Side-chain preferences of a minibinder against invasion protein IalB

The site considered here on IalB, an invasion protein of Alphaproteobacteria, posed a problem of mixed chemistry. Small, nonpolar side chains on its strands and loops lay among arginines and acidic residues, so a binder had to cover the former without leaving the latter buried and unpaired.

The target sequence, possibly one domain of the protein, was: MPRLTTGLAAIAALILSTPASFAQETGLPGNASNLREGHGDWQVACTAPEGAVRCAMSQTQVRSENRQRVLSIELASADDGNAANGALVLPFGLGLASGVVYRLDEGATGAVQPFRTCLPVDCLVDVAFDAGTVAALRAGNQLNVIATADGGQEMTFVISLAGFSSAFDRVKELLE

The starting design, a helical minibinder of 64 residues, was: MNMADFLVSDGLSPEELEEYYKEVEEYLKKKLKEKTAKAFLEMIKKAVEEGDWDEILFLVVFVS

All structures and changes in binding were computed from predicted interfaces, and none was measured. Each candidate was made by mutating the incumbent, the best binder so far, and was ranked against it.

The first candidate carried Ala4→Leu in helix 1, where alanine had no steady contact with the target. It ranked about level with the start and was not kept. Leu4 lay against the target's Ala87 and Asp126, and the pose shifted: binder Asp5 gained a salt bridge to Arg116, while binder Leu57 and Val61 lost contact with target Val89 and Glu74, respectively. The gains and losses may have cancelled.

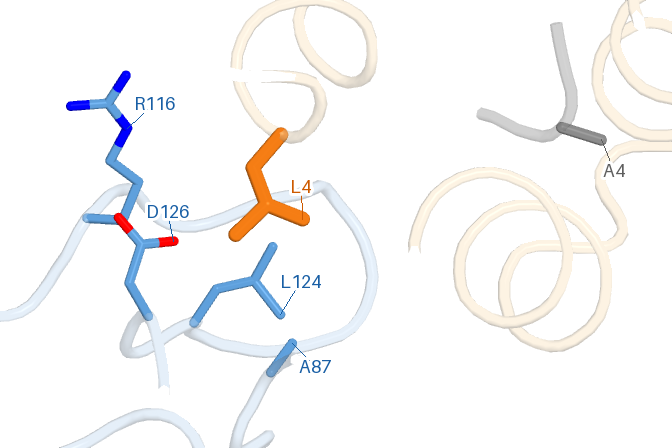
Ala4→Leu, with the old binder laid onto the new pose, the old side chain gray, the new one orange, and target Ala87, Arg116, Leu124 and Asp126 blue. In every panel, a dashed line is a polar contact in that particular model; the text follows the consensus of the predictions, so the two can differ.

Leu57→Phe and Phe62→Tyr altered helix 4, where the leucine had rested on the target's Val89 and the phenylalanine on Arg54, Cys55 and Ala56. The pair ranked lower. No reliable pose emerged, so contacts could not explain the decline.

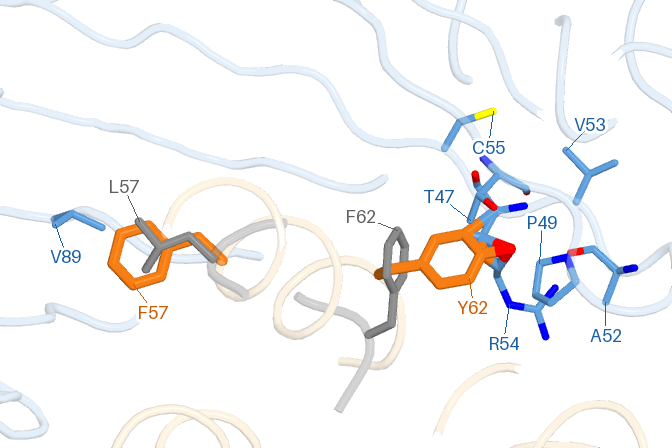
Phe62→Tyr and Leu57→Phe near target Arg54, Cys55 and Val89.

Ala4→Leu was then combined with two loop mutations, Asp10→Ile and Leu32→Met. Of the old residues only Leu32 reached the target, grazing Arg54. This candidate ranked higher and became the incumbent. Leu4 now met the target's Arg116 and Leu124, Ile10 had no steady partner, and Met32 still only grazed Arg54. Since Leu4 alone had made no difference, the loop mutations presumably contributed, although their contacts did not show how.

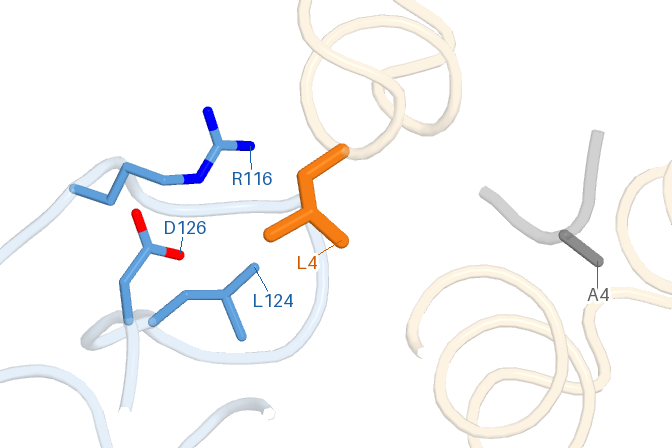
Ala4→Leu near target Arg116, Leu124 and Asp126, with the old binder laid onto the new pose.

Phe62→Met removed a ring that covered the target's Arg54, Cys55, Ala56 and Ala76. The result ranked higher and was carried forward. Met62 pressed against Thr47 and Arg54, with a backbone hydrogen bond to the latter. Binder Val61 gained target Leu75, although binder Asn2 and Val8 loosened from Arg116 and Leu119. This stretch of strand probably accommodated a less bulky side chain more easily than an aromatic ring.

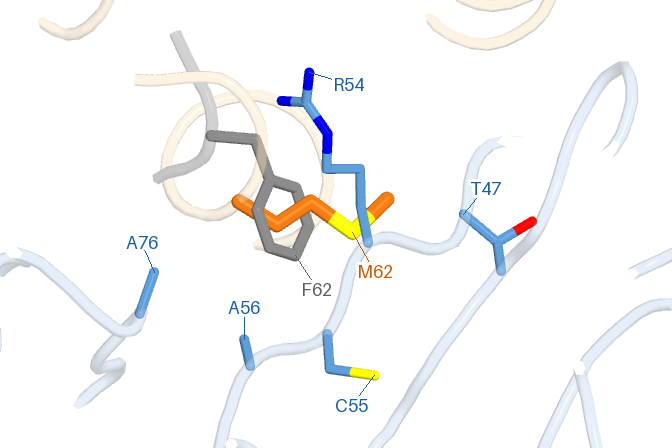
Phe62→Met beside target Thr47, Arg54, Cys55 and Ala56.

Phe40→Thr and Trp53→Met replaced two aromatics, the first in helix 3 against the target's Thr47, Pro49 and Arg54, the second in helix 4 against Leu119 and Val121. Together they ranked far lower. Thr40 scarcely reached Pro49, Met53 kept only Val121, and binder Met62 lost its hydrogen bond. Reduced nonpolar coverage was the likely cause, despite some new packing elsewhere in helix 4.

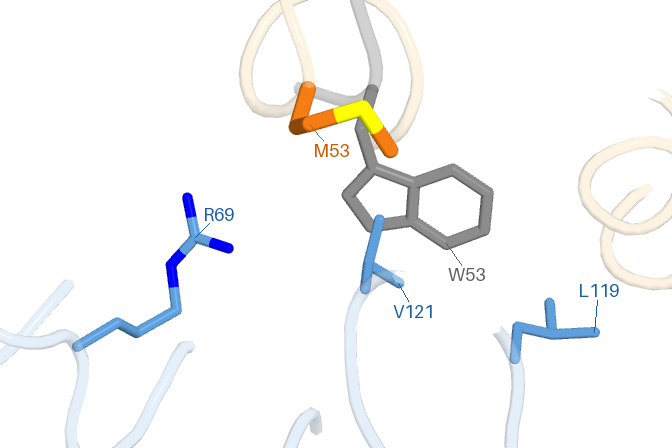
Trp53→Met beside target Arg69, Leu119 and Val121.

Val8→Asn and Ala39→Lys changed lightly engaged residues, the valine brushing the target's Thr117 and Leu119 and the alanine its Pro49 and Glu50. The ranking hardly moved, and the incumbent stayed. Asn8 hydrogen-bonded to Arg116, Lys39 leaned on Pro49, and binder Leu4 and Val61 added contacts. These gains were perhaps offset as binder Met43 left Thr47 and Met62 lost its hydrogen bond.

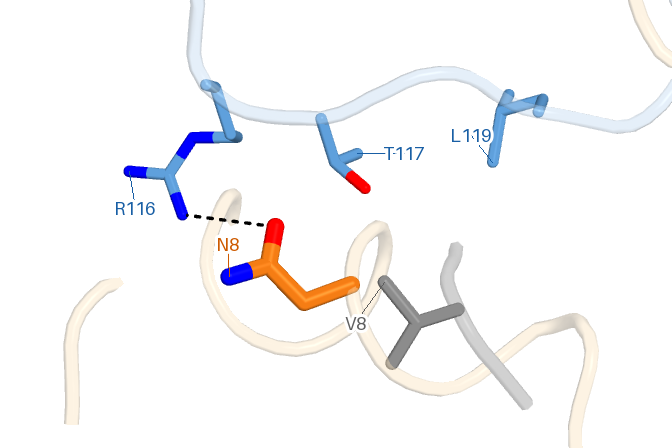
Val8→Asn near target Arg116, Thr117 and Leu119.

The next candidate combined Asp54→Glu, Met62→His and Val63→Gln. Binder Asp54 had formed a salt bridge with the target's Arg69, Met62 had engaged target Thr47 and Arg54, and Val63 had lightly touched that same Arg54. It ranked far lower, and the model could not place it with confidence. Added polarity at the end of helix 4 may have been costly, but no single mutation could be blamed.

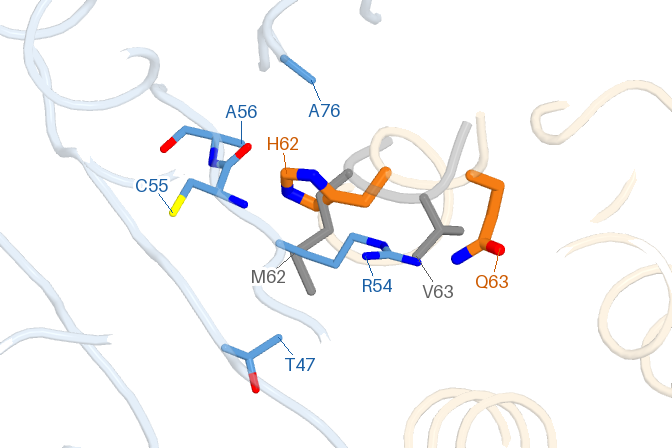
Met62→His and Val63→Gln near target Thr47, Arg54 and Ala56.

Asp5→Glu lengthened the acid paired with the target's Arg116, while Met62→Trp enlarged the residue lying on its Thr47 and Arg54. This design also ranked far lower, with no dependable pose. A poor fit for the large indole would agree with methionine's advantage over phenylalanine, though Glu5 could have shared responsibility.

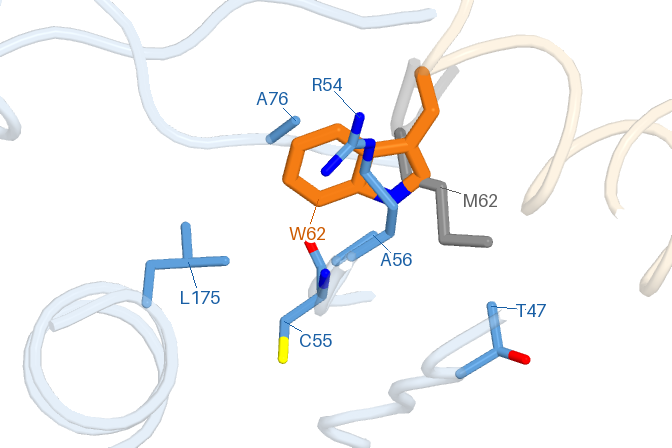
Met62→Trp near target Thr47, Arg54, Ala76 and Leu175.

Leu4→Gln, Met32→Phe and Val63→Asp came together. In the incumbent, Leu4 sat against the target's Ala87 and Arg116, and the other two skimmed Arg54. The combination ranked far lower, even though Phe32 packed against target Ala52 and Arg54 and Asp63 formed a salt bridge with that arginine. Gln4 made only glancing contacts. Lost leucine packing, or the cost of stripping water from the new acid, may have outweighed the additions.

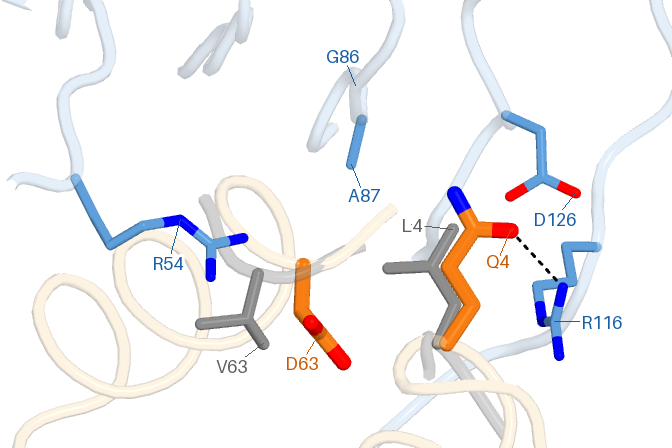
Leu4→Gln and Val63→Asp with target Arg54, Ala87, Arg116 and Asp126.

Lys35→Thr and Phe40→Gln acted on helix 3, where the lysine had a salt bridge to the target's Glu50 and the ring covered Thr47, Pro49 and Arg54. A far lower ranking followed. Thr35 hardly reached Glu50, Gln40 only brushed Thr47 and Pro49, and binder Met62 lost its hydrogen bond. The helix appeared to have given up much of its hold on this target loop.

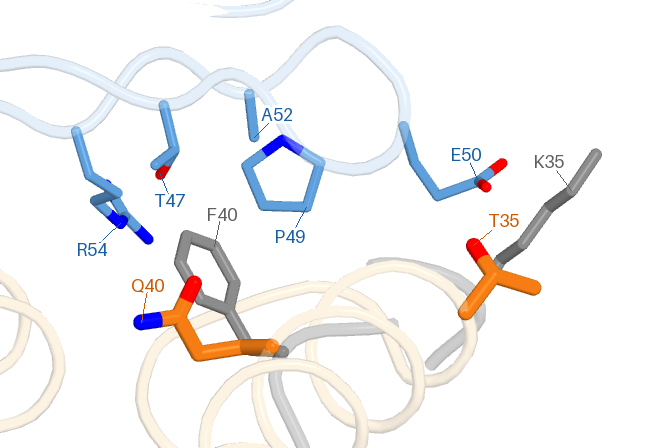
Phe40→Gln and Lys35→Thr beside target Thr47, Pro49, Glu50 and Arg54.

Phe40→Asp, made alone, took the same ring away from the target's Thr47, Pro49 and Arg54. It ranked far lower and yielded no trustworthy pose. A short carboxylate seemed unable to stand in for a broad nonpolar face, even with an arginine nearby.

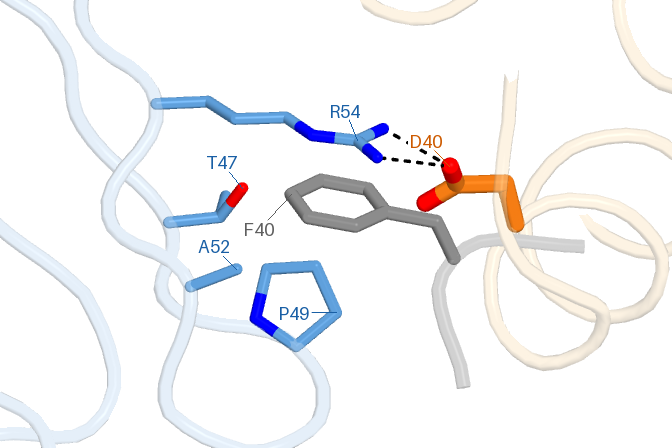
Phe40→Asp beside target Thr47, Pro49, Ala52 and Arg54.

Asn2→Ser was paired with Met62→Val. The asparagine had only faint contact with the target's Arg116, while the methionine lay on Thr47 and Arg54. This candidate ranked far higher and took over as incumbent. Ser2 hydrogen-bonded to Arg116, and Val62 settled on Arg54, Cys55 and Ala56 without methionine's backbone hydrogen bond. Binder Phe58 gained target Thr47, while binder Val61 left Leu75. Compact valine may have let helix 4 seat more closely, but its share of the improvement could not be separated from serine's.

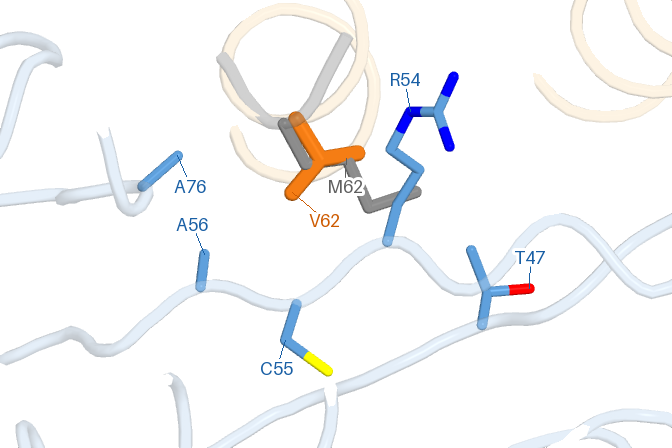
Met62→Val beside target Thr47, Arg54, Cys55 and Ala56.

In helix 1, Asp5→Gln neutralized the partner of the target's Arg116, and Val8→Phe enlarged a residue now resting on Leu119. The design ranked lower than the new incumbent. Phe8 spanned Thr117 and Leu119, but Gln5 found no steady contact, suggesting that the extra packing did not repay the lost salt bridge.

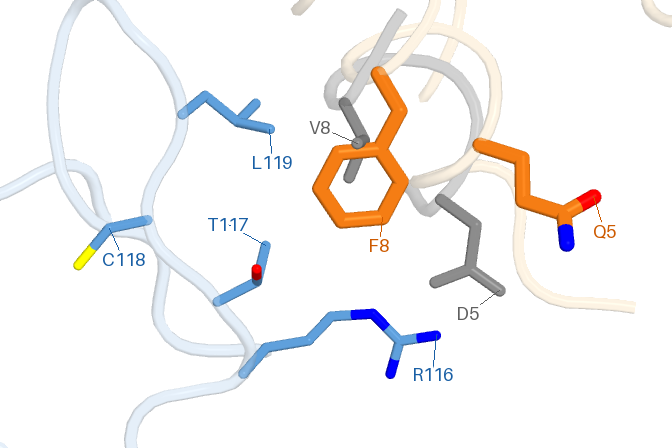
Val8→Phe and Asp5→Gln near target Arg116, Thr117 and Leu119.

Lys35→Gln and Phe40→Asn replaced the lysine paired with the target's Glu50 and the ring over Thr47, Pro49 and Arg54. They ranked lower. Gln35 still lay against Glu50, with a hydrogen bond in place of the salt bridge, but Asn40 merely grazed Pro49 and binder Met43 slipped off Thr47. Once more, a smaller polar residue at position 40 probably left too much surface uncovered.

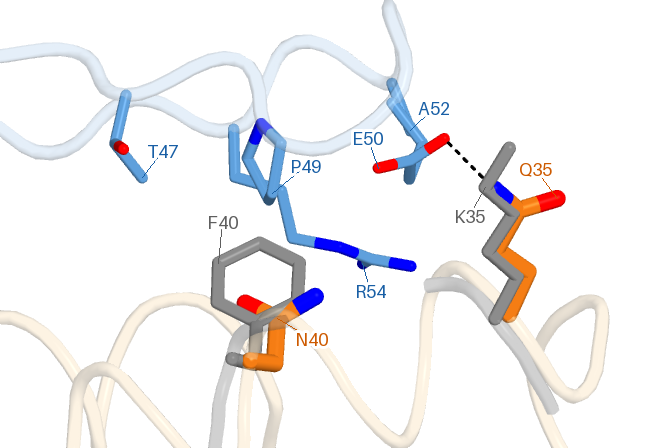
Phe40→Asn and Lys35→Gln near target Thr47, Pro49 and Glu50.

Val61→Ala trimmed a side chain that sat against the target's Glu74, Ala76 and Gly86. On its own, this mutation ranked lower. Ala61 kept only slight contact with Glu74 and Ala76, and binder Leu57 also lost its packing on Glu74. Valine's two methyl groups apparently filled space that alanine left open.

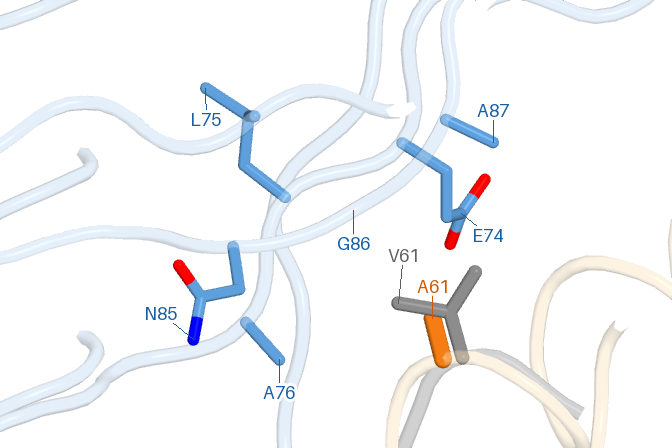
Val61→Ala beside target Glu74, Ala76 and Gly86.

Another candidate joined Ala39→Lys, Met43→Arg and Val62→Ile. The alanine had skimmed the target's Pro49 and Glu50, the methionine had covered Thr47 and Pro49, and the valine had met Arg54, Cys55 and Ala56. It ranked far lower. Lys39 reached Glu50, Arg43 hydrogen-bonded to Thr47 but left Pro49, and Ile62 retained valine's partners while adding a backbone hydrogen bond to Arg54. Binder Ser2 lost its bond to Arg116. These contacts did not account for so large a fall, though two new positive charges facing an arginine-bearing site may have mattered.

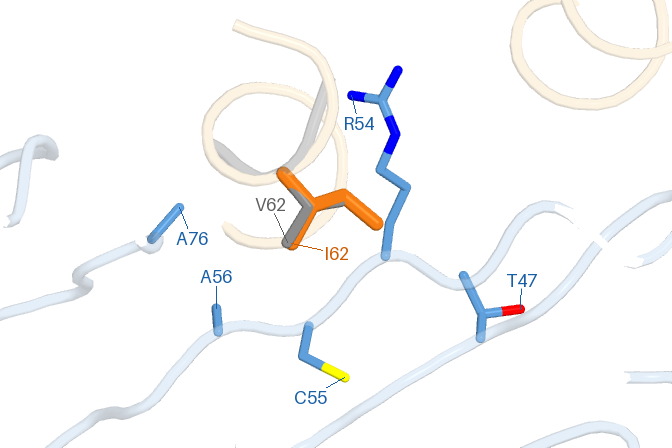
Val62→Ile beside target Arg54, Cys55 and Ala56.

Met43→Asn and Trp53→Asp exchanged the residues lying on the target's Thr47 and Pro49 and on its Leu119 and Val121, respectively. The ranking was lower. Asn43 barely reached the methionine's partners, Asp53 only brushed Arg69 and Val121, and binder Ser2 again lost its hydrogen bond. Both replacements were probably too short and polar to cover these patches, and the acid formed no compensating salt bridge.

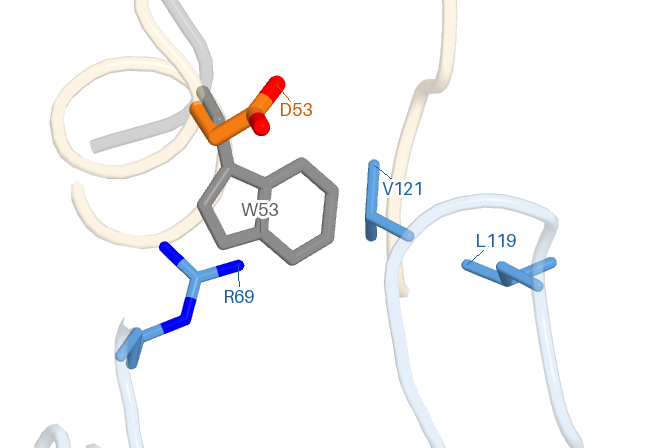
Trp53→Asp near target Arg69, Leu119 and Val121.

Leu7→Ala, Leu57→Phe and Phe58→Tyr altered three packing residues. Leu7 had touched the target's Leu119, Leu57 its Glu74, and Phe58 a broad patch of Ala45, Cys46, Thr47, Ala56 and Glu74. This candidate ranked lower. Phe57 reached target Val89, Leu119, Val121 and Leu124, and Tyr58 hydrogen-bonded to the backbone of Ala45 and Thr47 while losing Cys46 and Glu74. Ala7 had no steady contact, and binder Leu4 came off Arg116, so a loosened helix 1 may have outweighed the new interactions.

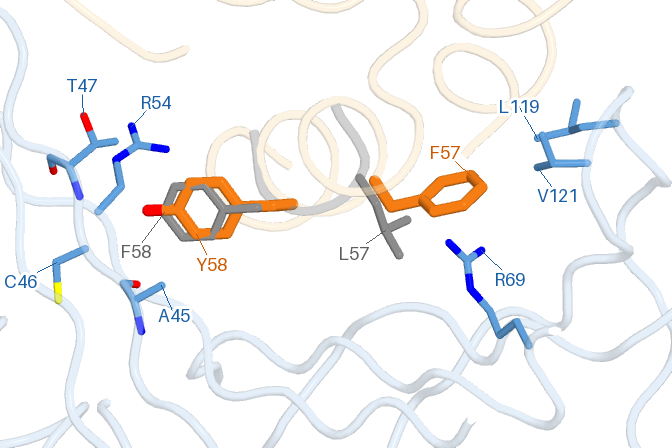
Phe58→Tyr and Leu57→Phe with target Ala45, Thr47, Leu119 and Val121.

Ser2→Asp placed a charge where serine had hydrogen-bonded to the target's Arg116. The two designs ranked about equally, and serine was retained. Asp2 formed a salt bridge with the same arginine, an attraction perhaps balanced by the greater cost of desolvating a carboxylate.

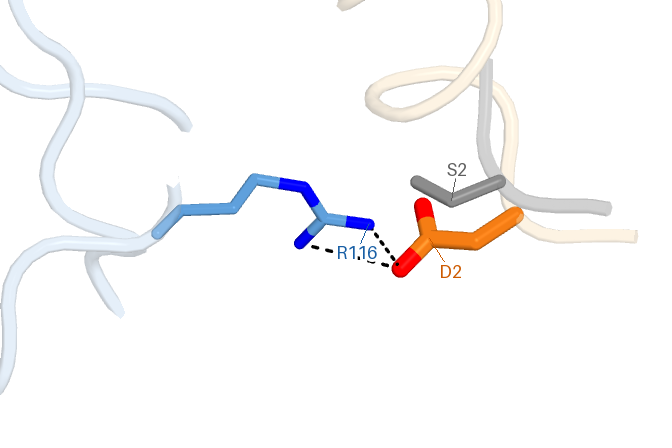
Ser2→Asp beside target Arg116.

The best design overall was therefore the one carrying Asn2→Ser, Ala4→Leu, Asp10→Ile, Leu32→Met and Phe62→Val, the last reached by way of methionine. It ranked far higher than the start, and its interface was predicted with confidence.

Its sequence was: MSMLDFLVSIGLSPEELEEYYKEVEEYLKKKMKEKTAKAFLEMIKKAVEEGDWDEILFLVVVVS

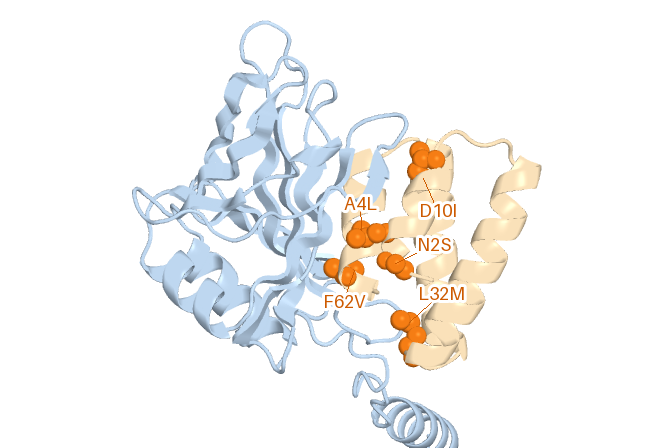
The whole final complex, with the target pale blue, the binder pale orange and the side chains that differ from the start as orange spheres.

Taken together, the predictions favored a largely nonpolar binder face centred on helix 4, with Phe58 spread across the target's strands, Leu57 and Val61 against its Glu74, and Trp53 over its Leu119 and Val121. Binder position 61 did better with valine than alanine. Position 62, facing target Arg54, Cys55 and Ala56, favored a modest nonaromatic side chain: methionine outranked phenylalanine, and valine appeared in the best design. On helix 3, the predictions favored Phe40 and Met43 over the target's Thr47 and Pro49, and every candidate with a polar residue at position 40 ranked lower or far lower. Helix 1 added packing through Leu4, Leu7 and Val8.

Around this face, the favored design matched the target's charges, offering Ser2 and Asp5 to Arg116, Lys35 to Glu50, and Asp54 to Arg69, with aspartate serving about equally at position 2. Many of these preferences rested on combined mutations and so remained tentative. The predictions argued against replacing the large nonpolar residues with short polar ones, putting rings at position 62, or giving up existing packing for an extra hydrogen bond or salt bridge.